Shaping a minibinder for a streptococcal Knr4/Smi1-like protein

How could one small protein satisfy a surface that was oily in some places and charged in others? That was the problem posed by this site on a Knr4/Smi1-like domain-containing protein from Streptococcus. Nonpolar side chains needed covering, while polar groups needed partners to replace the water they lost. All structures and binding outcomes here were estimated by computation, and none was measured.

The target sequence: MLRIFPFDQIGVSDALVQFERKYKLILPEEYRNFLLKYNGGITLQTSFKIKKESSDIRAFYGFENAEYEYNFQYLMDHDFLSDYIEVDYLPIAEDSFGNYILLGIAKQNYNQIAFFDHEKQKIIPFLVSFKEFLGSIKSKVCKIKSIDERIQKMKEVNSPVIVDDELKAIWQEEIDKYAGREQVIVKL

The starting minibinder, 67 residues long: MSRERRRRLYRRYQRRLKRAKKRGSKAAIPLFEALPFPDSTPEANEAYFALKAAEFERLLDEAEALD

Predicted complex (target, then binder):
Amino acid sequence: MLRIFPFDQIGVSDALVQFERKYKLILPEEYRNFLLKYNGGITLQTSFKIKKESSDIRAFYGFENAEYEYNFQYLMDHDFLSDYIEVDYLPIAEDSFGNYILLGIAKQNYNQIAFFDHEKQKIIPFLVSFKEFLGSIKSKVCKIKSIDERIQKMKEVNSPVIVDDELKAIWQEEIDKYAGREQVIVKL
Amino acid sequence: MSRERRRRLYRRYQRRLKRAKKRGSKAAIPLFEALPFPDSTPEANEAYFALKAAEFERLLDEAEALD
């Protein structure tokens, strides 16, 4: 069950039309519906295992108001997508380790999920649909803890790391980022 | 620091943790697990690790030397 902090959906329908025109492709309906409903988003404590491959998922890409590094506009501006589109895949999500979740966009692999392994430089087909892939995902309910709760946990695990002002600032920025936000369960 | 550099540092750290687990290192494994701070997201851990990489590498080296 996938849980996501979705991006803002404003303007996504128009962005999809422009994206499909630019790359001369038709997005699989399951993925198109996911973008219209959620516009991608941030995934915390989220993992998958298919065949012999497992990883986390950091984010699904989105349009418009999606976070900068997870925005398709950023990916287009840096020419990230074209090498994968040339081999009939669209990157749709990334893990924490430099790997990518790919979606098939040609007739022979349409709507099929693959995994790009950065260390192997290899595309590994999973031979499951986008919707089947979402069904394989496990997301924990994520609670963003206070600075005091985190300091207590560090003591409990006997961490030798001193909690300095720089660490507290990073933690505070994270707390502020998720303040008032809730995970939603993805249902297509 | 670029996104790609932050991710390379984080991957190097994760490979060290994997090797420490294979060796059964009793001194290093708890430190490796605490350095992605237990309640921080991967993004926050990556940011702090990138800021303090030399200090964390030294702490990990010292822990592995005890094994």

The binder's first helix lay near target Glu69, Glu94 and Phe97, and its second near target Ser159 and Pro160. A loop then passed target Trp171 and Glu174, leading into a third helix beside target Leu167 and Ile170. Each candidate carried edits to the baseline, meaning the best binder so far, and was compared with it.

The first candidate changed arginine 11 to glutamine in the first helix and proline 42 to histidine in the third. With these edits, the binder was predicted to bind much more avidly. Gln11 kept the contact with target Phe97 and added Ser96. Where Pro42 had only grazed the target, His42 rested against Arg58 and hydrogen-bonded to Ser96. Both edits were carried forward, though this comparison could not divide the credit.

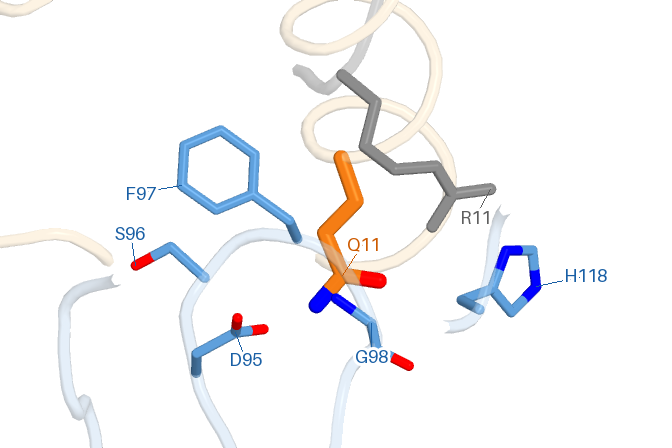
Arginine 11 to glutamine near target Ser96, Phe97 and Gly98, with the old side chain gray, the new one orange and target residues blue. Throughout, dashed lines are the polar contacts of just the one model drawn; the text goes by what most predictions agree on, which may be fewer bonds.

Next came tyrosine 48 to valine, in the third helix. This variant was expected to lose affinity. Tyr48 had covered target Val161, Leu167 and Ile170, whereas Val48 reached only the latter two. The smaller side chain probably covered this nonpolar patch less well, and the baseline stood.

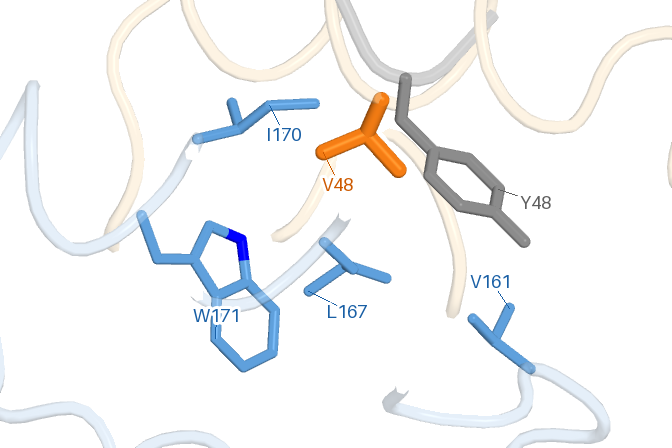
Tyrosine 48 to valine, beside target Val161, Leu167 and Ile170.

In the loop, serine 40 to histidine made for a much worse predicted binder. Ser40 had hydrogen-bonded to target Arg150 and Trp171. His40 kept the first bond but merely leaned on Trp171, and binder Phe37 and Pro38 each lost a contact. The ring may have been too bulky for the loop to sit as before, and serine stayed.

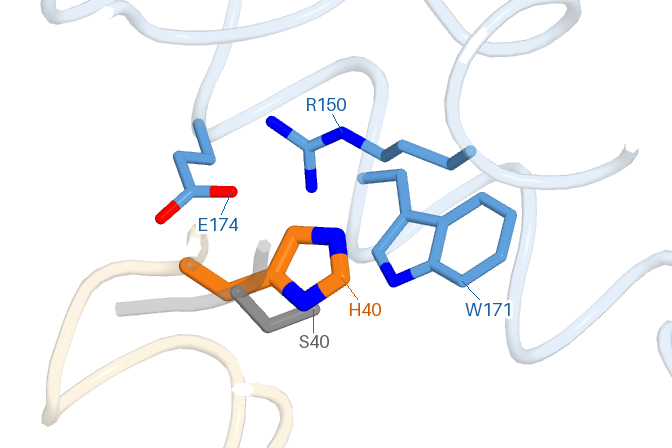
Serine 40 to histidine, with target Arg150, Trp171 and Glu174.

With phenylalanine 37 to glutamate, also in the loop, modelled binding weakened sharply. Phe37 had nestled among target Met154, Val161, Leu167 and Trp171. Glu37 exchanged all of that for a salt bridge to target Lys145, apparently poor compensation for uncovering a hydrophobic cluster. The edit was dropped.

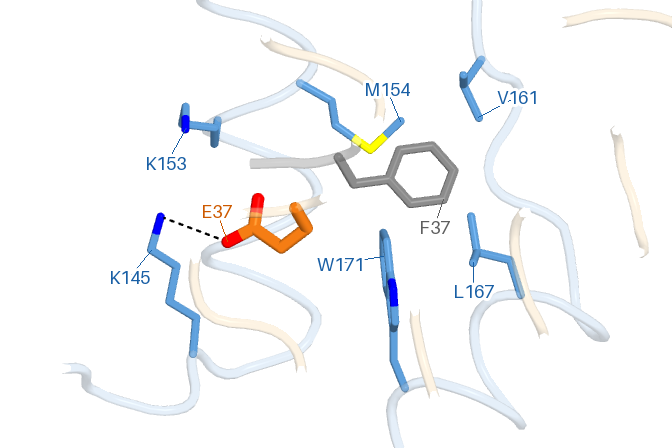
Phenylalanine 37 to glutamate, with target Lys145, Met154, Val161, Leu167 and Trp171.

With tyrosine 48 to leucine, the binder was predicted to bind far less avidly. Leu48 touched target Leu167 and Trp171 but gave up Val161 and Ile170. Neither aliphatic replacement seemed to reproduce the span of the aromatic side chain, so tyrosine remained. The contacts did not clearly explain why leucine fared worse than valine.

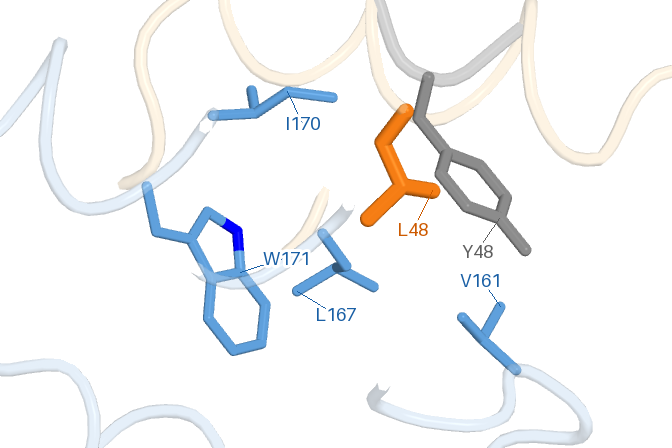
Tyrosine 48 to leucine, among target Val161, Leu167, Ile170 and Trp171.

Another candidate paired threonine 41 to histidine with histidine 42 to threonine, where the loop met the third helix. It was expected to lose a great deal of affinity. Thr41 had touched target Leu44 and held Glu174 through side-chain and backbone hydrogen bonds, but His41 found no stable partner. Thr42 lost the bond to target Ser96 and only brushed Arg58. Either loss could have mattered, and neither edit was kept.

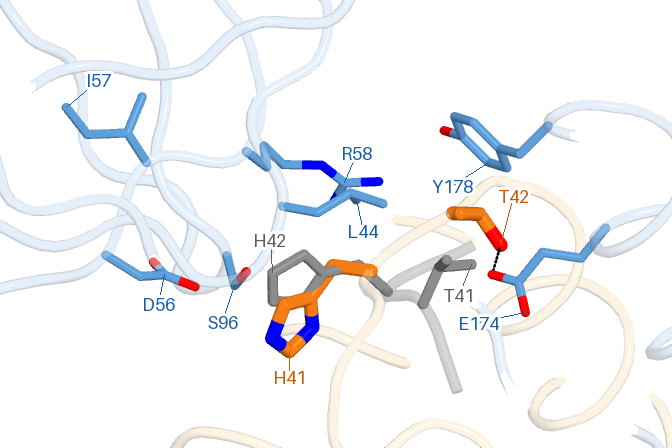
Threonine 41 to histidine and histidine 42 to threonine, near target Leu44, Arg58, Ser96 and Glu174.

Glutamate 4 to valine in the first helix, together with serine 40 to glutamine, made for a much poorer binder in the model. Val4 could not keep the hydrogen bond to target Tyr74. Gln40 preserved the bonds to target Arg150 and Trp171, yet binder Pro38 left target Lys153, as it had with His40. Crowding was again plausible, though the edits were not separated. Both were discarded.

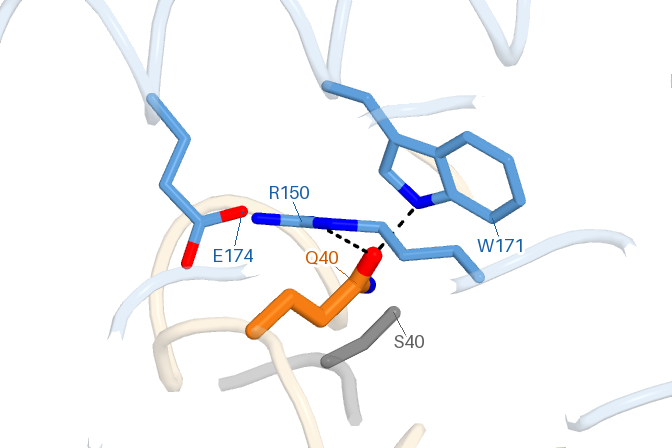
Serine 40 to glutamine, beside target Arg150, Trp171 and Glu174.

With arginine 3 to lysine in the first helix and serine 40 to arginine, predicted binding fell steeply. Lys3 lacked the former salt bridges to target Glu67 and Glu69. Arg40 lost serine's hydrogen bonds, and binder Phe37 came away from most of its hydrophobic partners. A disturbed loop and lost charge pairing may both have contributed, and the baseline was unchanged.

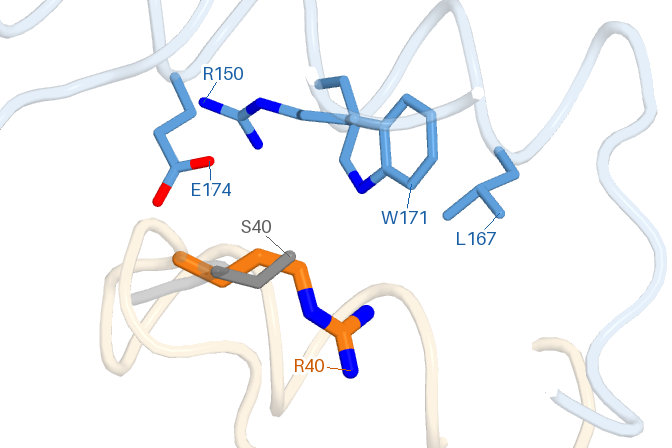
Serine 40 to arginine, near target Arg150, Leu167, Trp171 and Glu174.

With aspartate 39 to arginine, in the loop, the binder was expected to bind much less avidly. Asp39 had formed a salt bridge with target Lys145. Arg39 instead lay against target Phe97, and the whole binder shifted. Reversing the charge probably removed an attraction that helped position the loop, and aspartate was retained.

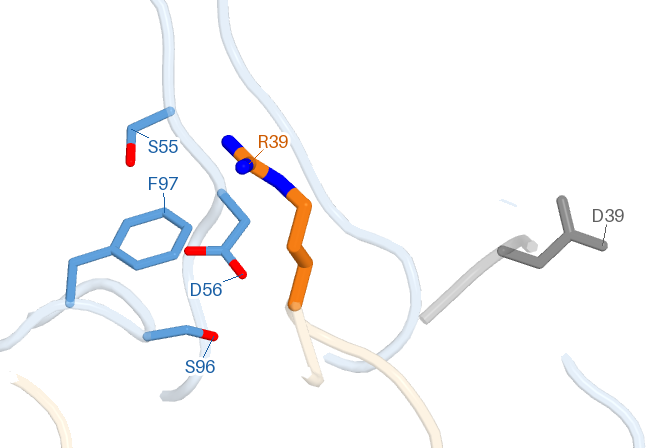
Aspartate 39 to arginine, with the old binder laid onto the new pose, near target Asp56, Ser96 and Phe97.

The glutamate 43 to arginine variant, edited in the third helix, was predicted to lose considerable affinity. Glu43 had paired with target Lys177 while sitting near the acidic Glu67 and Glu69. Arg43 bridged those acids but faced Lys177, and binder Arg3 lost its own bridge to target Glu67. The two arginines may have competed, although the contacts hardly explained so large a loss. Glutamate stayed.

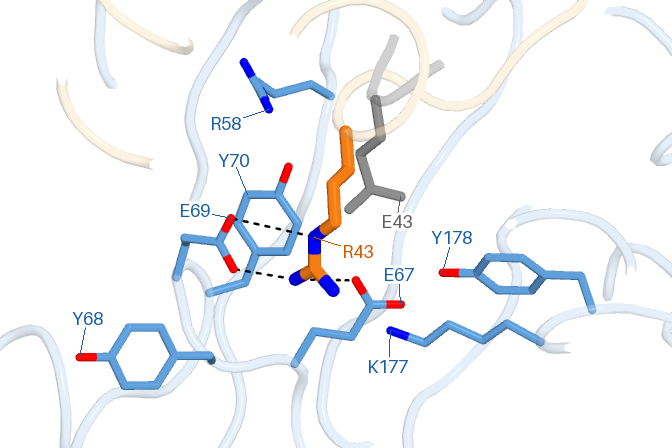
Glutamate 43 to arginine, among target Glu67, Glu69 and Lys177.

In the first helix, glutamine 14 to arginine made for a better predicted binder. Gln14 had simply rested on target Phe97. Arg14 kept that contact while adding a salt bridge to target Asp56 and a hydrogen bond to Ser96. Its long stem and charged tip seemed suited to an aromatic ring with polar neighbours. This became the baseline.

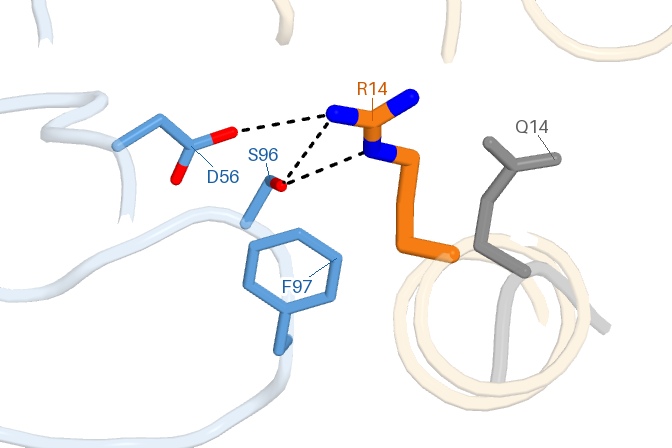
Glutamine 14 to arginine, with target Asp56, Ser96 and Phe97.

With glutamate 33 to lysine, in the second helix, computed binding improved. Glu33 had made no lasting contact, whereas Lys33 lay against target Asn158 and formed a backbone hydrogen bond with Ser159. Binder Ala34 also met target Pro160. No salt bridge appeared, so the benefit may have come from better seating of the helix. The edit was carried forward.

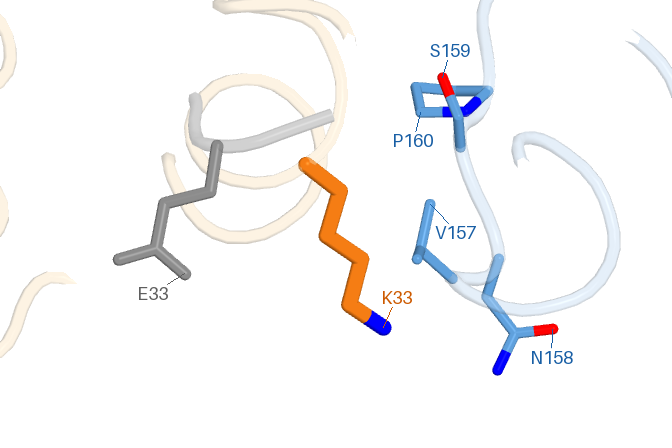
Glutamate 33 to lysine, alongside target Asn158, Ser159 and Pro160.

With phenylalanine 37 to methionine, the binder was predicted to bind less avidly. Met37 retained target Met154, Leu167 and Trp171 but missed Val161. The penalty was milder than with glutamate, suggesting that hydrophobicity did part of the job and the ring's shape did the rest. Phenylalanine remained.

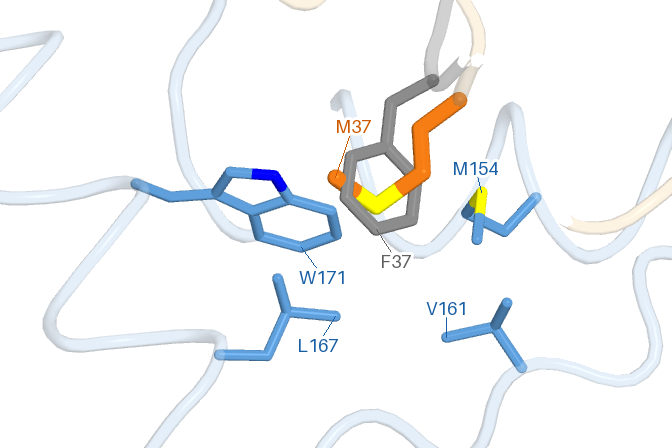
Phenylalanine 37 to methionine, among target Met154, Val161, Leu167 and Trp171.

A candidate combining alanine 47 to glycine and lysine 52 to glutamate, both in the third helix, was expected to lose much affinity. Gly47 scarcely reached target Ile170, which alanine had touched, and Glu52 forfeited the salt bridges to target Asp164 and Glu166. Lost packing, a looser helix or charge repulsion could each have contributed. The pair was set aside.

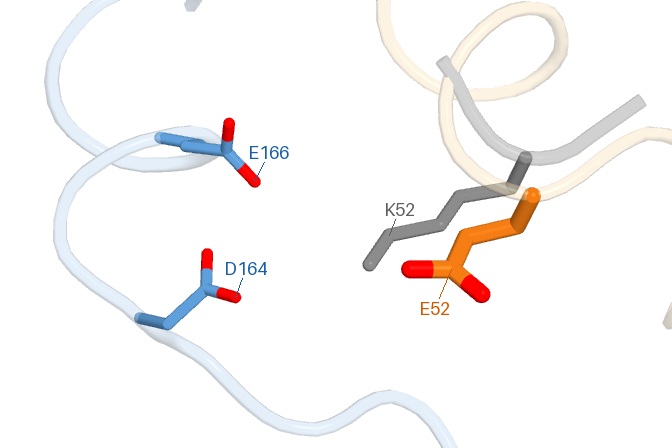
Lysine 52 to glutamate, near target Asp164 and Glu166.

Histidine 42 to proline, a return to the starting residue, made for a far worse modelled binder. Pro42 still touched target Arg58 but lost the hydrogen bond to Asp56 and the contact with Ser96. Binder Arg14 also lost its bond to that serine. This single edit showed that His42 mattered to the prediction, probably through hydrogen bonding that proline could not supply. Histidine was kept.

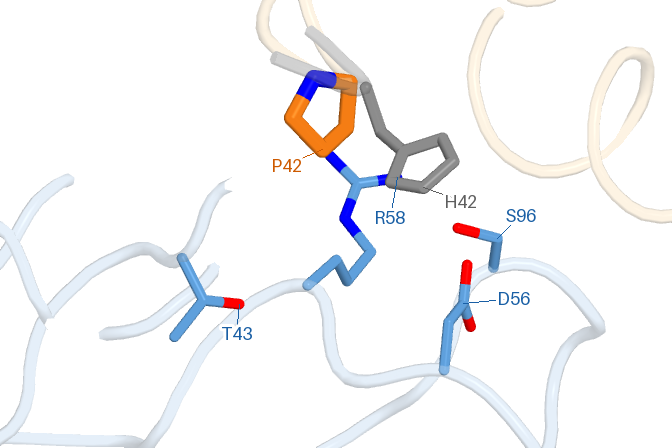
Histidine 42 to proline, beside target Asp56, Arg58 and Ser96.

With arginine 14 to lysine, predicted binding weakened. Lys14 still engaged target Ser96 and Phe97, but the salt bridge to Asp56 disappeared. Since glutamine had lacked it too, arginine's reach and forked tip seemed to matter beyond charge alone. Arginine stayed.

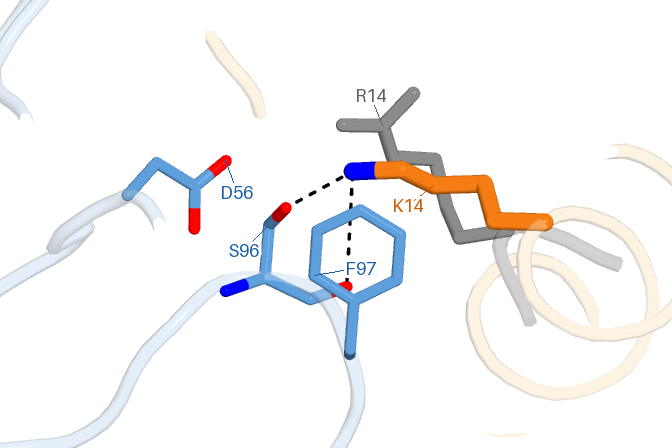
Arginine 14 to lysine, with target Asp56, Ser96 and Phe97.

With glutamine 11 to valine, the binder was expected to bind less avidly. In this baseline Gln11 touched target Phe97 and Gly98, while Val11 reached only Phe97. A short, branched side chain may have spanned the gap poorly or suited the helix less well. The edit was not kept.

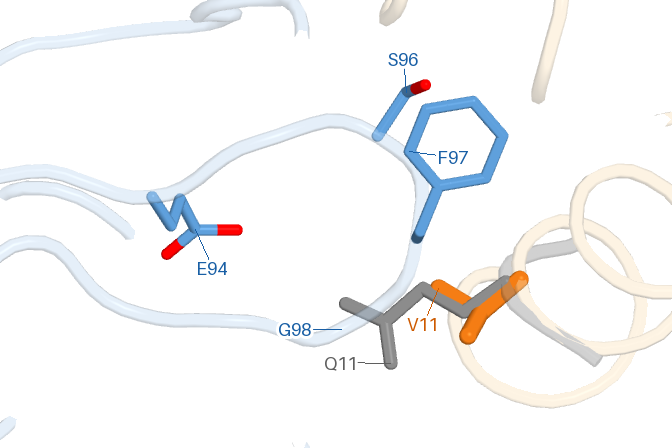
Glutamine 11 to valine, near target Phe97 and Gly98.

The variant with glutamate 4 to methionine and arginine 15 to isoleucine, both in the first helix, was predicted to lose affinity. Glu4 had only skimmed target Tyr74 here, and Met4 settled against Glu69. Ile15 kept target Phe97 and Glu119 but lost His118 and the hydrogen bond to the Phe97 backbone. Binder Arg7 also lost its bridge to target Glu69. The polar losses may have outweighed the new packing, but neither edit could be blamed alone, and both were dropped.

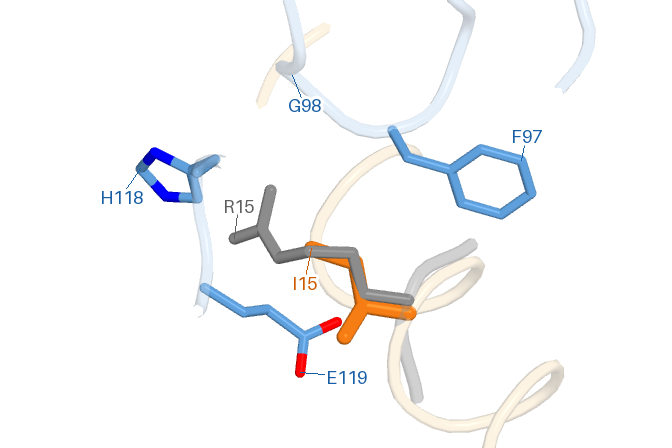
Arginine 15 to isoleucine, beside target Phe97, His118 and Glu119.

The best design overall therefore carried arginine 11 to glutamine, glutamine 14 to arginine, glutamate 33 to lysine and proline 42 to histidine. It was predicted to bind far better than the start, with a confidently modelled interface.

Its sequence: MSRERRRRLYQRYRRRLKRAKKRGSKAAIPLFKALPFPDSTHEANEAYFALKAAEFERLLDEAEALD

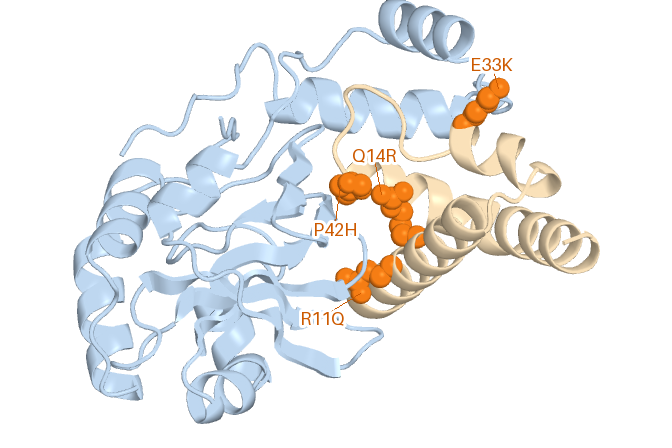
The whole final complex, with the target pale blue, the binder pale orange and the side chains that differ from the start as orange spheres.

So what did this target want from a binder? The predictions favored aromatic side chains at binder positions 37 and 48, together covering target Met154, Val161, Leu167, Ile170 and Trp171. Around target Asp56, Ser96 and Phe97, they favored side chains that could both pack and hydrogen-bond, namely arginine at 14 and histidine at 42, and they preferred glutamine to valine at 11. The binder's loop did best with aspartate at 39 facing target Lys145 and a small serine at 40, while lysine outdid glutamate at 33. Binder Arg3, Arg15, Thr41, Ala47 and Lys52 also looked worth keeping, although that evidence came only from paired edits.

The predictions argued against bulk at binder position 40, charge reversal at 39 or 43, proline at 42 and removal of either aromatic ring. Nor was a new salt bridge enough by itself: it accompanied a predicted gain at position 14, where the residue's existing packing survived, and a large predicted loss at 37, where that packing was given up.